Mutations in a minibinder against a bacterial Pleckstrin homology domain-containing protein

The target is a bacterial Pleckstrin homology domain-containing protein from Halobacteriales.

Target sequence: MASEVHYRETQRYRQPWLWALLAVRPVLALVGLARGTKSKRDVVRELAAFGGVALLLGTARLTTEVRDDALYVKFEPFHRSFRRIPFDDVTGFEATGYSPVRFGGWGFRWTPGTTAYTVSGRSGVEIDRTNDRSTYVGSKRPEELLAAVQEATERTL

Starting binder sequence: SPYYYLFKTPAARALAMALDEIMYQMLLERIREKIQIIKETTRQLIEADRRGASLEVLKRLMDEADRNVLELQFMAFMAQ

Co-folded model of the target and the binder:
């Protein structure tokens, strides 16, 4: 079904400190080569690792769209197409913070029925689904995302 | 799963949120400590180089700096 987009948000890894921190180890490798504490192989290894991680982080992109029928989420480059969360499947939603404890980042809180889509930050919207599963979508504008989901679900009823 | 239902109660959610805040603050403190360790290791490396320390000593200090930066990268990524 062709759907009008009522809300769109795109998130990328753009924090300057993240990129600066990523570059430190290749710089240390180059300094080490110049001072004799690192081999050419060490430098090649670090530059390859840096290049690989930089390419992954540089191309990573979370796109969230609220359309007439569903919430669409895509995490490039891992997803080639949008993942669809039909509003018919939604039983509840709330603005909340991202939690490593709740989403298994620390192994303390176990929520195997929850899928999280996030790039950075600690805010987003949690969407409960009919099968006792939930989906967390990170957002820099969680109240706007929530309002868009609420409005779209009310219109389809 | 009974596990899923346990975490849906309001009381369980409140507990998890409180524990999550504590864990986050602990992670931030570990990050601050790691930054200070990296600063000190860097000072030691510069000083050792100026004193003409052996290549073995310089390599040990550089390897230590590498490990600390890697750990900081991991912790910072987890905290974002």
């Amino acid at each position: 079904m062709a759907s009008e987009v009522h809300y769109r948000e795109t998130q990328r890894y753009r924090q300057p400190w993240l990129w600066a921190l990523l570059a430190v180890r290749p710089v240390l490798a180059l300094v080490g080569l110049a001072r004799g504490t690192k081999s050419k192989r060490d430098v090649v290894r670090e530059l390859a690792a840096f290049g690989g991680v930089a390419l992954l982080l540089g191309t990573a992109r979370l796109t969230t769209e609220v359309r007439d029928d569903a919430l669409y989420v895509k995490f490039e480059p891992f997803h080639r197409s949008f993942r669809r969360i039909p509003f018919d499947d939604v039983t509840g939603f709330e603005a909340t913070g991202y939690s490593p404890v709740r989403f298994g980042g620390w192994g303390f809180r176990w929520t195997p029925g929850t899928t999280a889509y996030t790039v950075s930050g600690r805010s987003g919207v949690e969407i409960d689904r009919t099968n006792d599963r939930s989906t967390y979508v990170g957002s820099k504008r969680p109240e706007e995302l929530l309002a868009a989901v609420q409005e779209a679900t009310e219109r389809t009823l | 799963s009974p596990y899923y239902y346990l975490f849906k109660t309001p009381a369980a959610r409140a507990l998890a949120m409180a524990l999550d805040e504590i864990m986050y603050q602990m992670l931030l403190e570990r990050i601050r400590e790691k930054i200070q360790i990296i600063k000190e290791t860097t000072r030691q490396l510069i000083e050792a180089d100026r004193r003409g320390a052996s290549l073995e000593v310089l390599k040990r200090l550089m390897d230590e700096a590498d490990r600390n930066v890697l750990e900081l990268q991991f912790m910072a990524f987890m905290a974002q």

All structures and binding outcomes described here come from computational prediction rather than measurement.

In the starting binder, Gln73 of helix 3 lies against target Leu21 and Arg25 and hydrogen-bonds to the Leu21 backbone. What does Q73L do? The predicted effect is negative, so the start remains the parent sequence, the best design so far and the basis for the next variant. Leucine touches target Leu21 and Leu22, but its side chain cannot form a hydrogen bond, which probably explains the loss. Nearby, binder Val69 also loses contact with target Arg25.

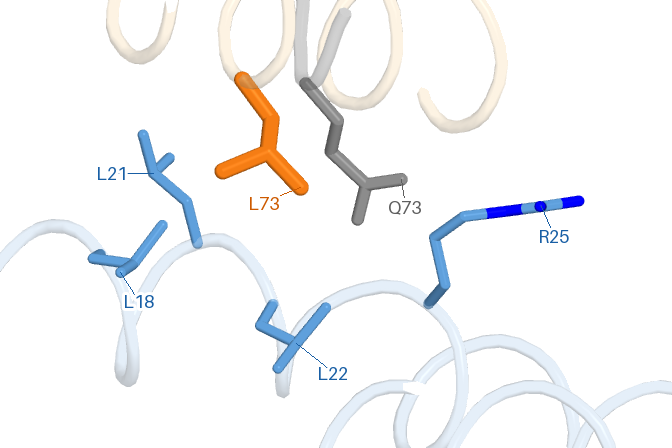
Q73L, with the old side chain in gray, the new one in orange, and target Leu18, Leu21, Leu22 and Arg25 in blue. In every panel, a dashed line is a polar contact in that particular model; the text goes by what most predictions agree on, which may be fewer bonds.

Binder Ala18, in helix 2, makes no lasting contact with the target. How does A18K fare? Its predicted effect is positive, and the mutation joins the parent sequence. Lys18 has no stable target partner either, but binder Tyr3 gains a hydrogen bond to the backbone of target Val101, and binder Phe7 settles against that valine. Binder Arg13 also comes near the similarly charged target Arg102. The benefit may be indirect, through the seating of helix 1.

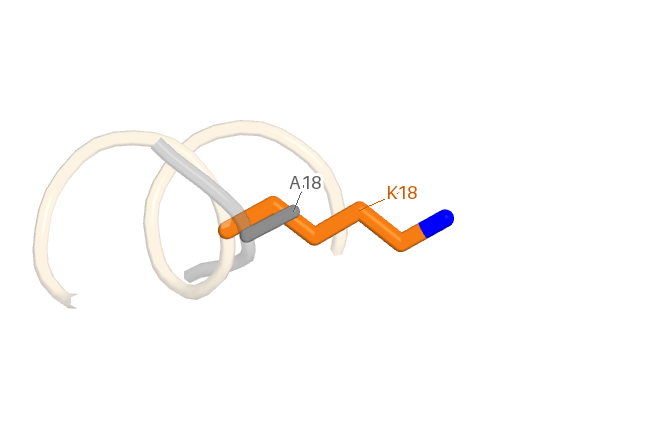
A18K, with no target residue near enough to be drawn.

What follows from F77D, given that binder Phe77 in helix 3 rests against target Tyr13 and Trp110? The predicted effect is strongly negative. The variant cannot be placed reliably on the target, so its contacts are unknown. Aspartate is small, charged and costly to remove from water, which likely makes it a poor substitute among aromatic rings.

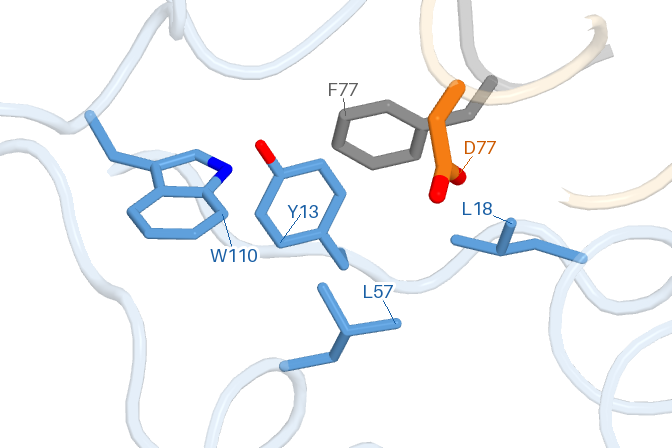
F77D overlaid on the parent's pose, with target Tyr13, Leu18, Leu57 and Trp110.

Leu70, in binder helix 3, leans on target Arg25. What happens with L70A? This mutation has a large negative predicted effect. Ala70 still touches Arg25, and binder Tyr3 picks up target Pro112, but binder Ala16 leaves target Val101 and binder Gln80 loses its hydrogen bond to the backbone of target Val119. A methyl group may cover too little of the arginine's hydrocarbon stem to steady the interface.

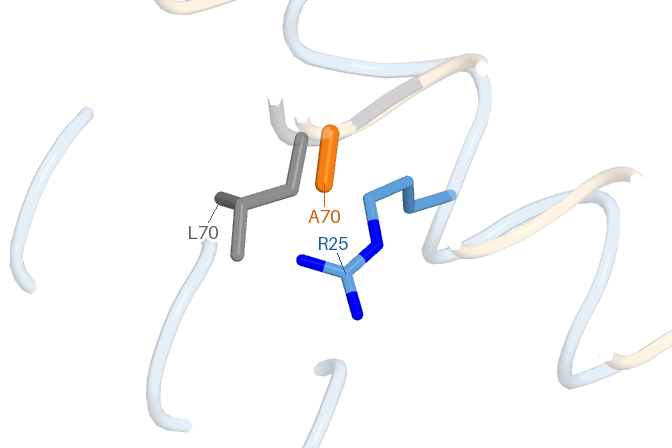
L70A beside target Arg25.

And how does L70V do at that same contact with target Arg25? Again the predicted effect is strongly negative, this time with no dependable binding arrangement. Hydrophobicity alone appears insufficient: valine is shorter than leucine, and its branching next to the backbone is less suited to a helix.

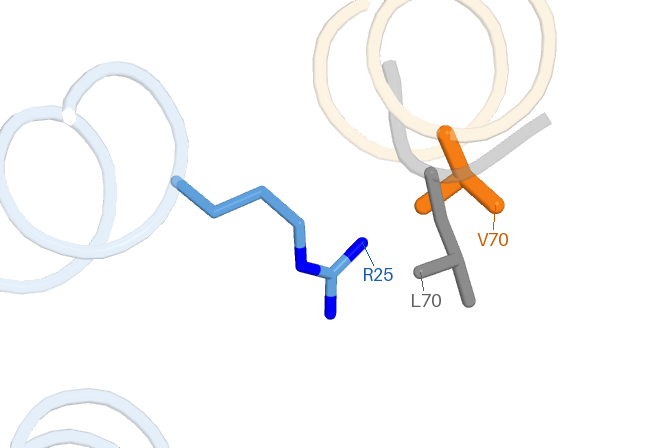
L70V beside target Arg25.

Binder Asp20 in helix 2 sits against target Ser99, Pro100 and Val101, hydrogen-bonding to Ser99 and the Val101 backbone. Binder Asp66 in helix 3 forms a salt bridge with target Lys38. What is the result of D20Q+D66V? The pair is sharply negative in predicted effect and leaves the binder's position uncertain. Disturbed hydrogen bonds, a lost salt bridge or both could be responsible, since the mutations arrive together.

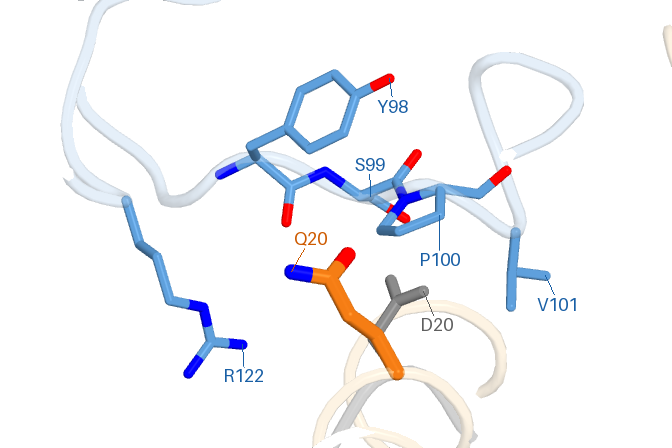
D20Q overlaid on the parent's pose, with target Tyr98, Ser99, Pro100, Val101 and Arg122.

Lys8 of binder helix 1 grazes target Ser134. Where does K8G leave the design? The predicted effect is negative. Gly8 holds no contact with the target, binder Tyr3 and Ala16 lose their respective hydrogen bond and packing with target Val101, and binder Arg13 moves away from target Arg102. Glycine's flexibility may loosen helix 1, so a mutation can matter even where the side chain does little at the interface.

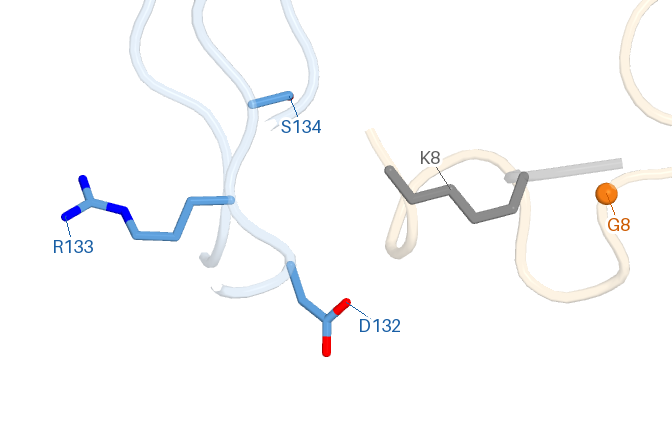
K8G with target Asp132, Arg133 and Ser134.

What does D63Q bring, when binder Asp63 in helix 3 makes a salt bridge with target Lys38? A strongly negative effect is predicted, and no well-defined complex emerges. Glutamine is polar but neutral, so the result suggests that the negative charge matters beside this lysine.

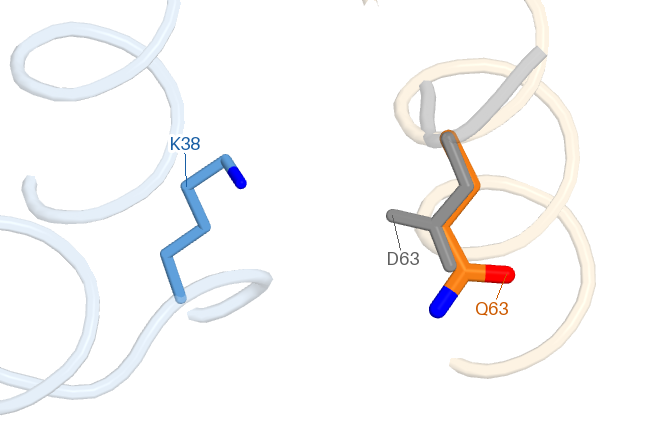
D63Q beside target Lys38.

Binder Tyr4 in helix 1 contacts target Arg133 and Ser134, while binder Leu70 still lies on target Arg25. How does Y4R+L70D compare with the parent sequence? Its predicted effect is heavily negative, with no trustworthy placement of the binder. The new arginine may repel target Arg133, and aspartate, though opposite in charge to Arg25, gives up leucine's nonpolar surface. The separate costs cannot be told apart here.

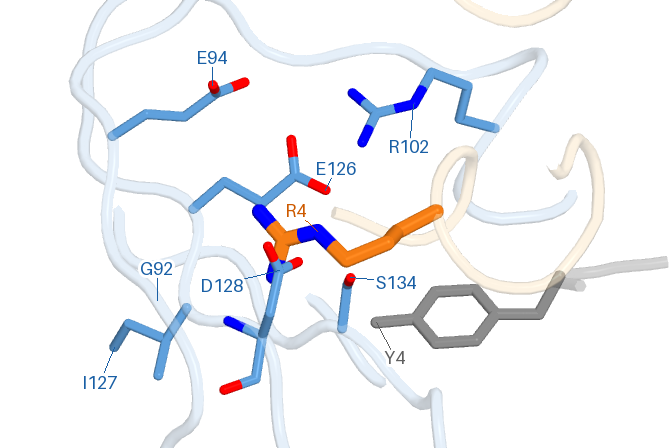
Y4R overlaid on the parent's pose, with target Gly92, Glu94, Arg102, Glu126, Ile127, Asp128 and Ser134.

What about D66Q alone, at the helix 3 aspartate that pairs with target Lys38? The predicted effect is negative and large, and the binding geometry is unresolved. With binder Asp20 untouched, this variant shows that position 66 is sensitive in itself, probably because an amide cannot replace an acid in a salt bridge.

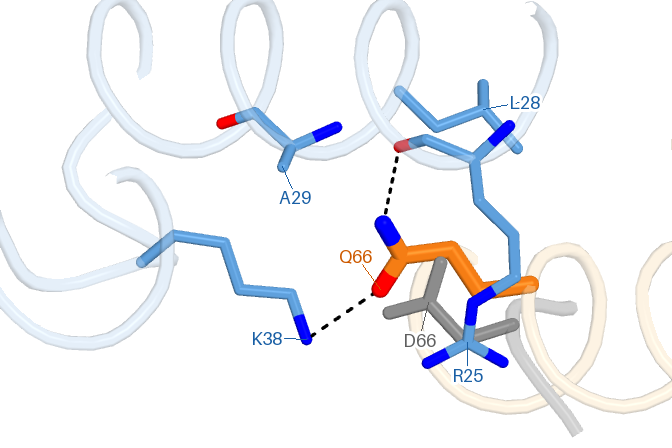
D66Q with target Arg25, Leu28, Ala29 and Lys38.

Met62 in binder helix 3 lies over target Leu28 and Gly32. Which way does M62L move the design? The predicted effect is positive, and the parent sequence now carries A18K+M62L. Leu62 contacts target Val31 and Thr37 instead. Leucine is less flexible than methionine and may fit this largely nonpolar patch better, enough to outweigh a lost hydrogen bond from binder Gln80 to the backbone of target Val119.

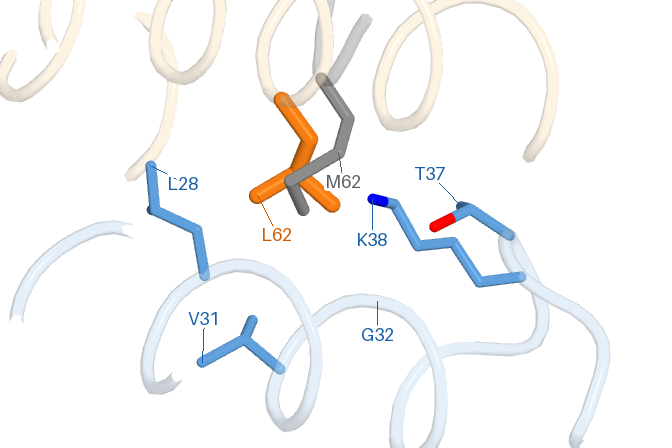
M62L with target Leu28, Val31, Gly32, Thr37 and Lys38.

In this parent sequence, binder Phe77 lightly brushes target Leu18 and Leu57. What comes of F77Y? The mutation has a strongly negative predicted effect, and the binder finds no convincing position. The faint contacts of Phe77 do not explain so large a change. Both tyrosine and aspartate introduce polar oxygen, however, which suggests that the site prefers a wholly nonpolar side chain.

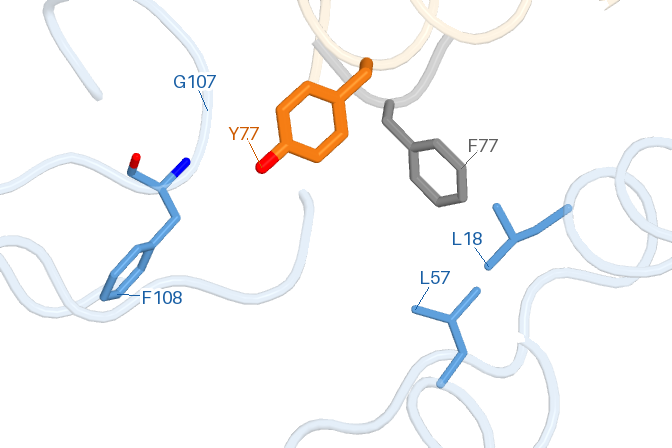
F77Y overlaid on the parent's pose, with target Leu18, Leu57, Gly107 and Phe108.

Binder Leu70 continues to rest on target Arg25, so what should be expected of L70Q? Here the predicted effect is negative. Gln70 keeps the contact with Arg25, and binder Leu27 gains one with target Trp106, so the contacts alone do not account for the decline. Glutamine may preserve reach that alanine and valine lack while offering less hydrophobic surface than leucine, although those variants come from an earlier parent sequence.

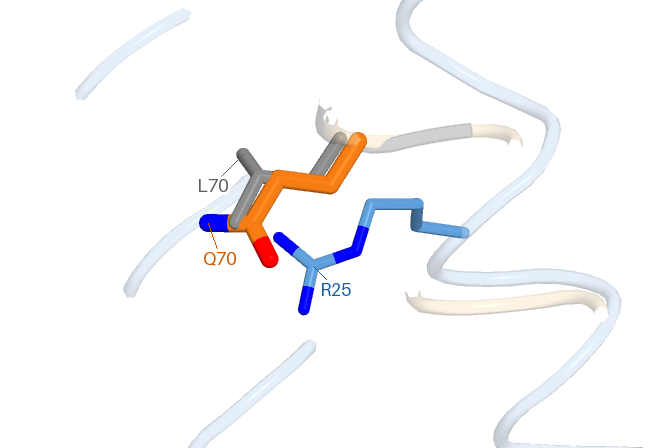
L70Q beside target Arg25.

Binder Asp66 now forms its salt bridge with target Arg25 and lies near the like charge of target Glu46. How does D66S turn out? The predicted effect is strongly negative, leaving no reliable model of the complex. Any relief from repulsion seems to count for less than the lost salt bridge. Like valine and glutamine here, serine removes the charge.

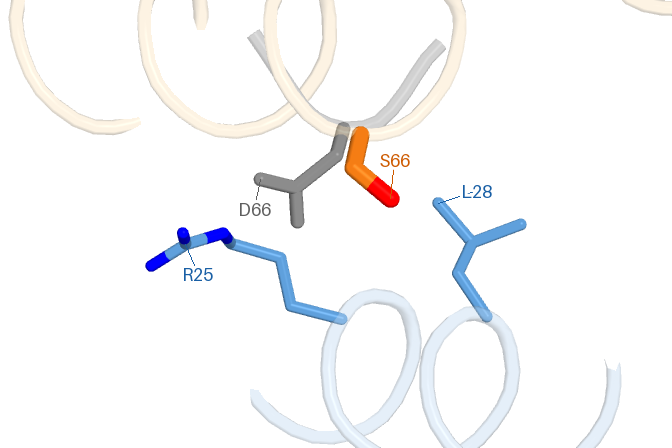
D66S overlaid on the parent's pose, with target Arg25 and Leu28.

In binder helix 3, Leu55 skims target Arg35, Gly36 and Thr37, while binder Phe74 has no persistent target contact. What does L55K+F74I do? Together the mutations have a positive predicted effect, and both enter the parent sequence. Lys55 lies against target Gly36, and Ile74 still has no steady partner. Binder Tyr24 and Leu27 gain contact with target Trp106, as does binder Ala65 with target Leu28. The helices may sit more snugly, but neither mutation can be credited alone.

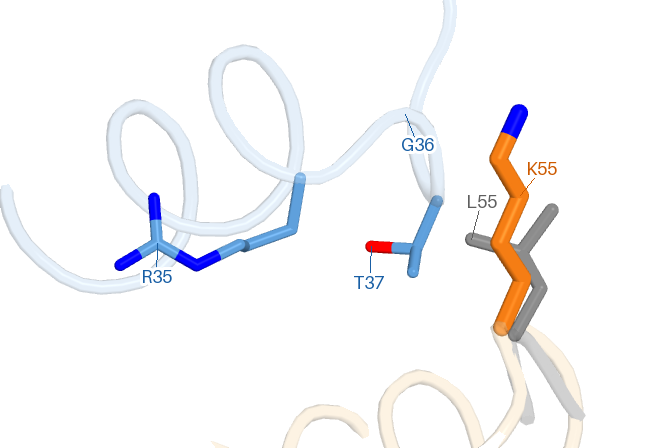
L55K with target Arg35, Gly36 and Thr37.

Phe7 in binder helix 1 covers target Val101 and Arg102, and binder Asp20 hydrogen-bonds to target Ser99 and the Val101 backbone. What is the outcome of F7V+D20M? A negative effect is predicted. The binder shifts, Val7 has no steady hold on the target, and Met20 touches Val101 without the hydrogen bonds. Binder Tyr24 also reaches Val101, but binder Tyr5, Arg13 and Ala16 part from target Asp132, Glu94 and Arg102, respectively. The ring, the acid or both probably keep this region aligned.

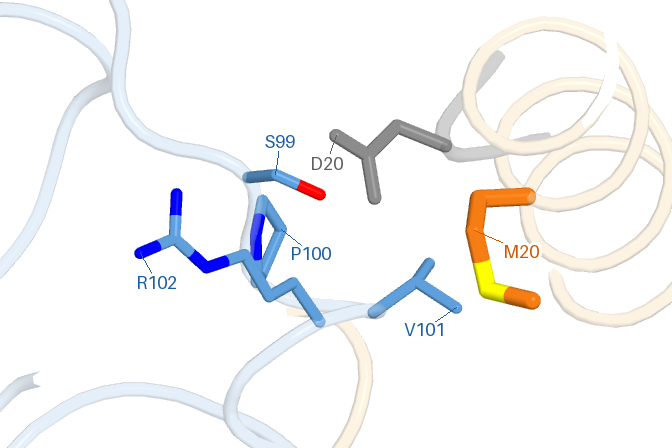
D20M with target Ser99, Pro100, Val101 and Arg102.

Binder Lys8 now makes glancing contact with target Asp132. How does K8R compare? The predicted effect is about neutral, and the parent sequence keeps lysine. Arg8 forms a salt bridge with Asp132, while binder Tyr24 loses contact with target Trp106. These changes may offset each other, or the salt bridge may add little, as is common where water competes for the charges.

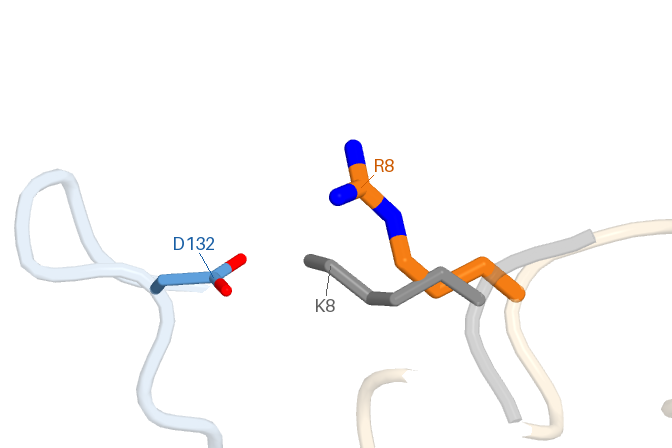
K8R beside target Asp132.

Leu72 in binder helix 3 sits against target Leu21. What results from L72F? Its predicted effect is strongly negative, and the variant has no clear docking position. Both side chains are hydrophobic, so the likely difficulty is shape: a broad, rigid ring may not fit where leucine meets the target helix.

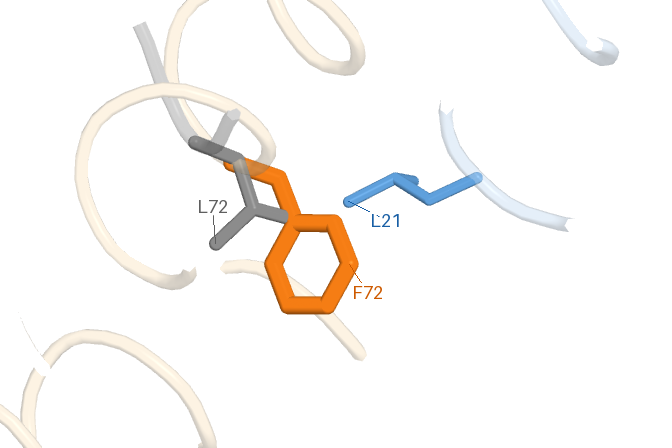
L72F beside target Leu21.

The best design overall carries A18K+L55K+M62L+F74I. Relative to the start, the combined predicted effect is strongly positive, and the interface is modelled with confidence.

Final binder sequence: SPYYYLFKTPAARALAMKLDEIMYQMLLERIREKIQIIKETTRQLIEADRRGASKEVLKRLLDEADRNVLELQIMAFMAQ

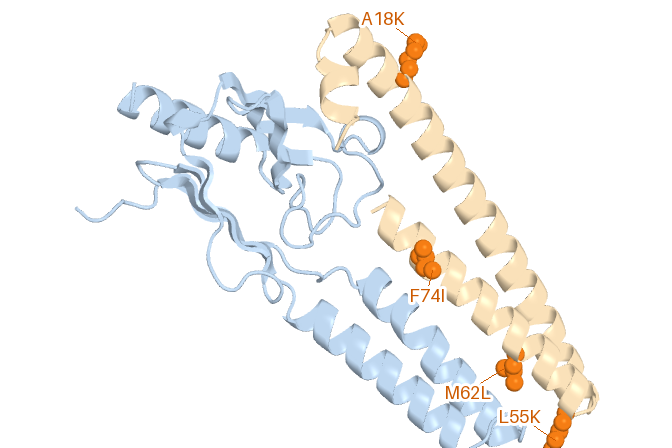
The whole final complex, with the target in pale blue, the binder in pale orange and the side chains that differ from the start as orange spheres.

Along binder helix 3, the predictions favor closely fitted nonpolar side chains: Leu62 on target Val31 and Thr37, Leu70 on target Arg25, Leu72 on target Leu21, and Phe77 on target Tyr13. They also favor specific polar groups among these, namely Gln73 for its hydrogen bond to the target Leu21 backbone, and aspartates at binder positions 63 and 66 near target Lys38 and Arg25.

Across helices 1 and 2, the favored design keeps Phe7 and the hydrogen-bonding Asp20 against the target stretch from Ser99 to Arg102, though both are tested only in paired mutations. In the final model, binder Arg13 pairs with target Glu94 and Glu126, and binder Met23, Tyr24, Leu27 and Met78 gather around target Trp106. Binder Lys18, and Lys55 together with Ile74, are favored despite little direct contact.

For predicted binding, the changes to avoid are neutralizing binder position 63 or 66, removing the hydrogen bond at 73, placing a shorter or polar side chain at 70, an aromatic ring at 72 or a polar group at 77, and putting glycine at position 8 in helix 1.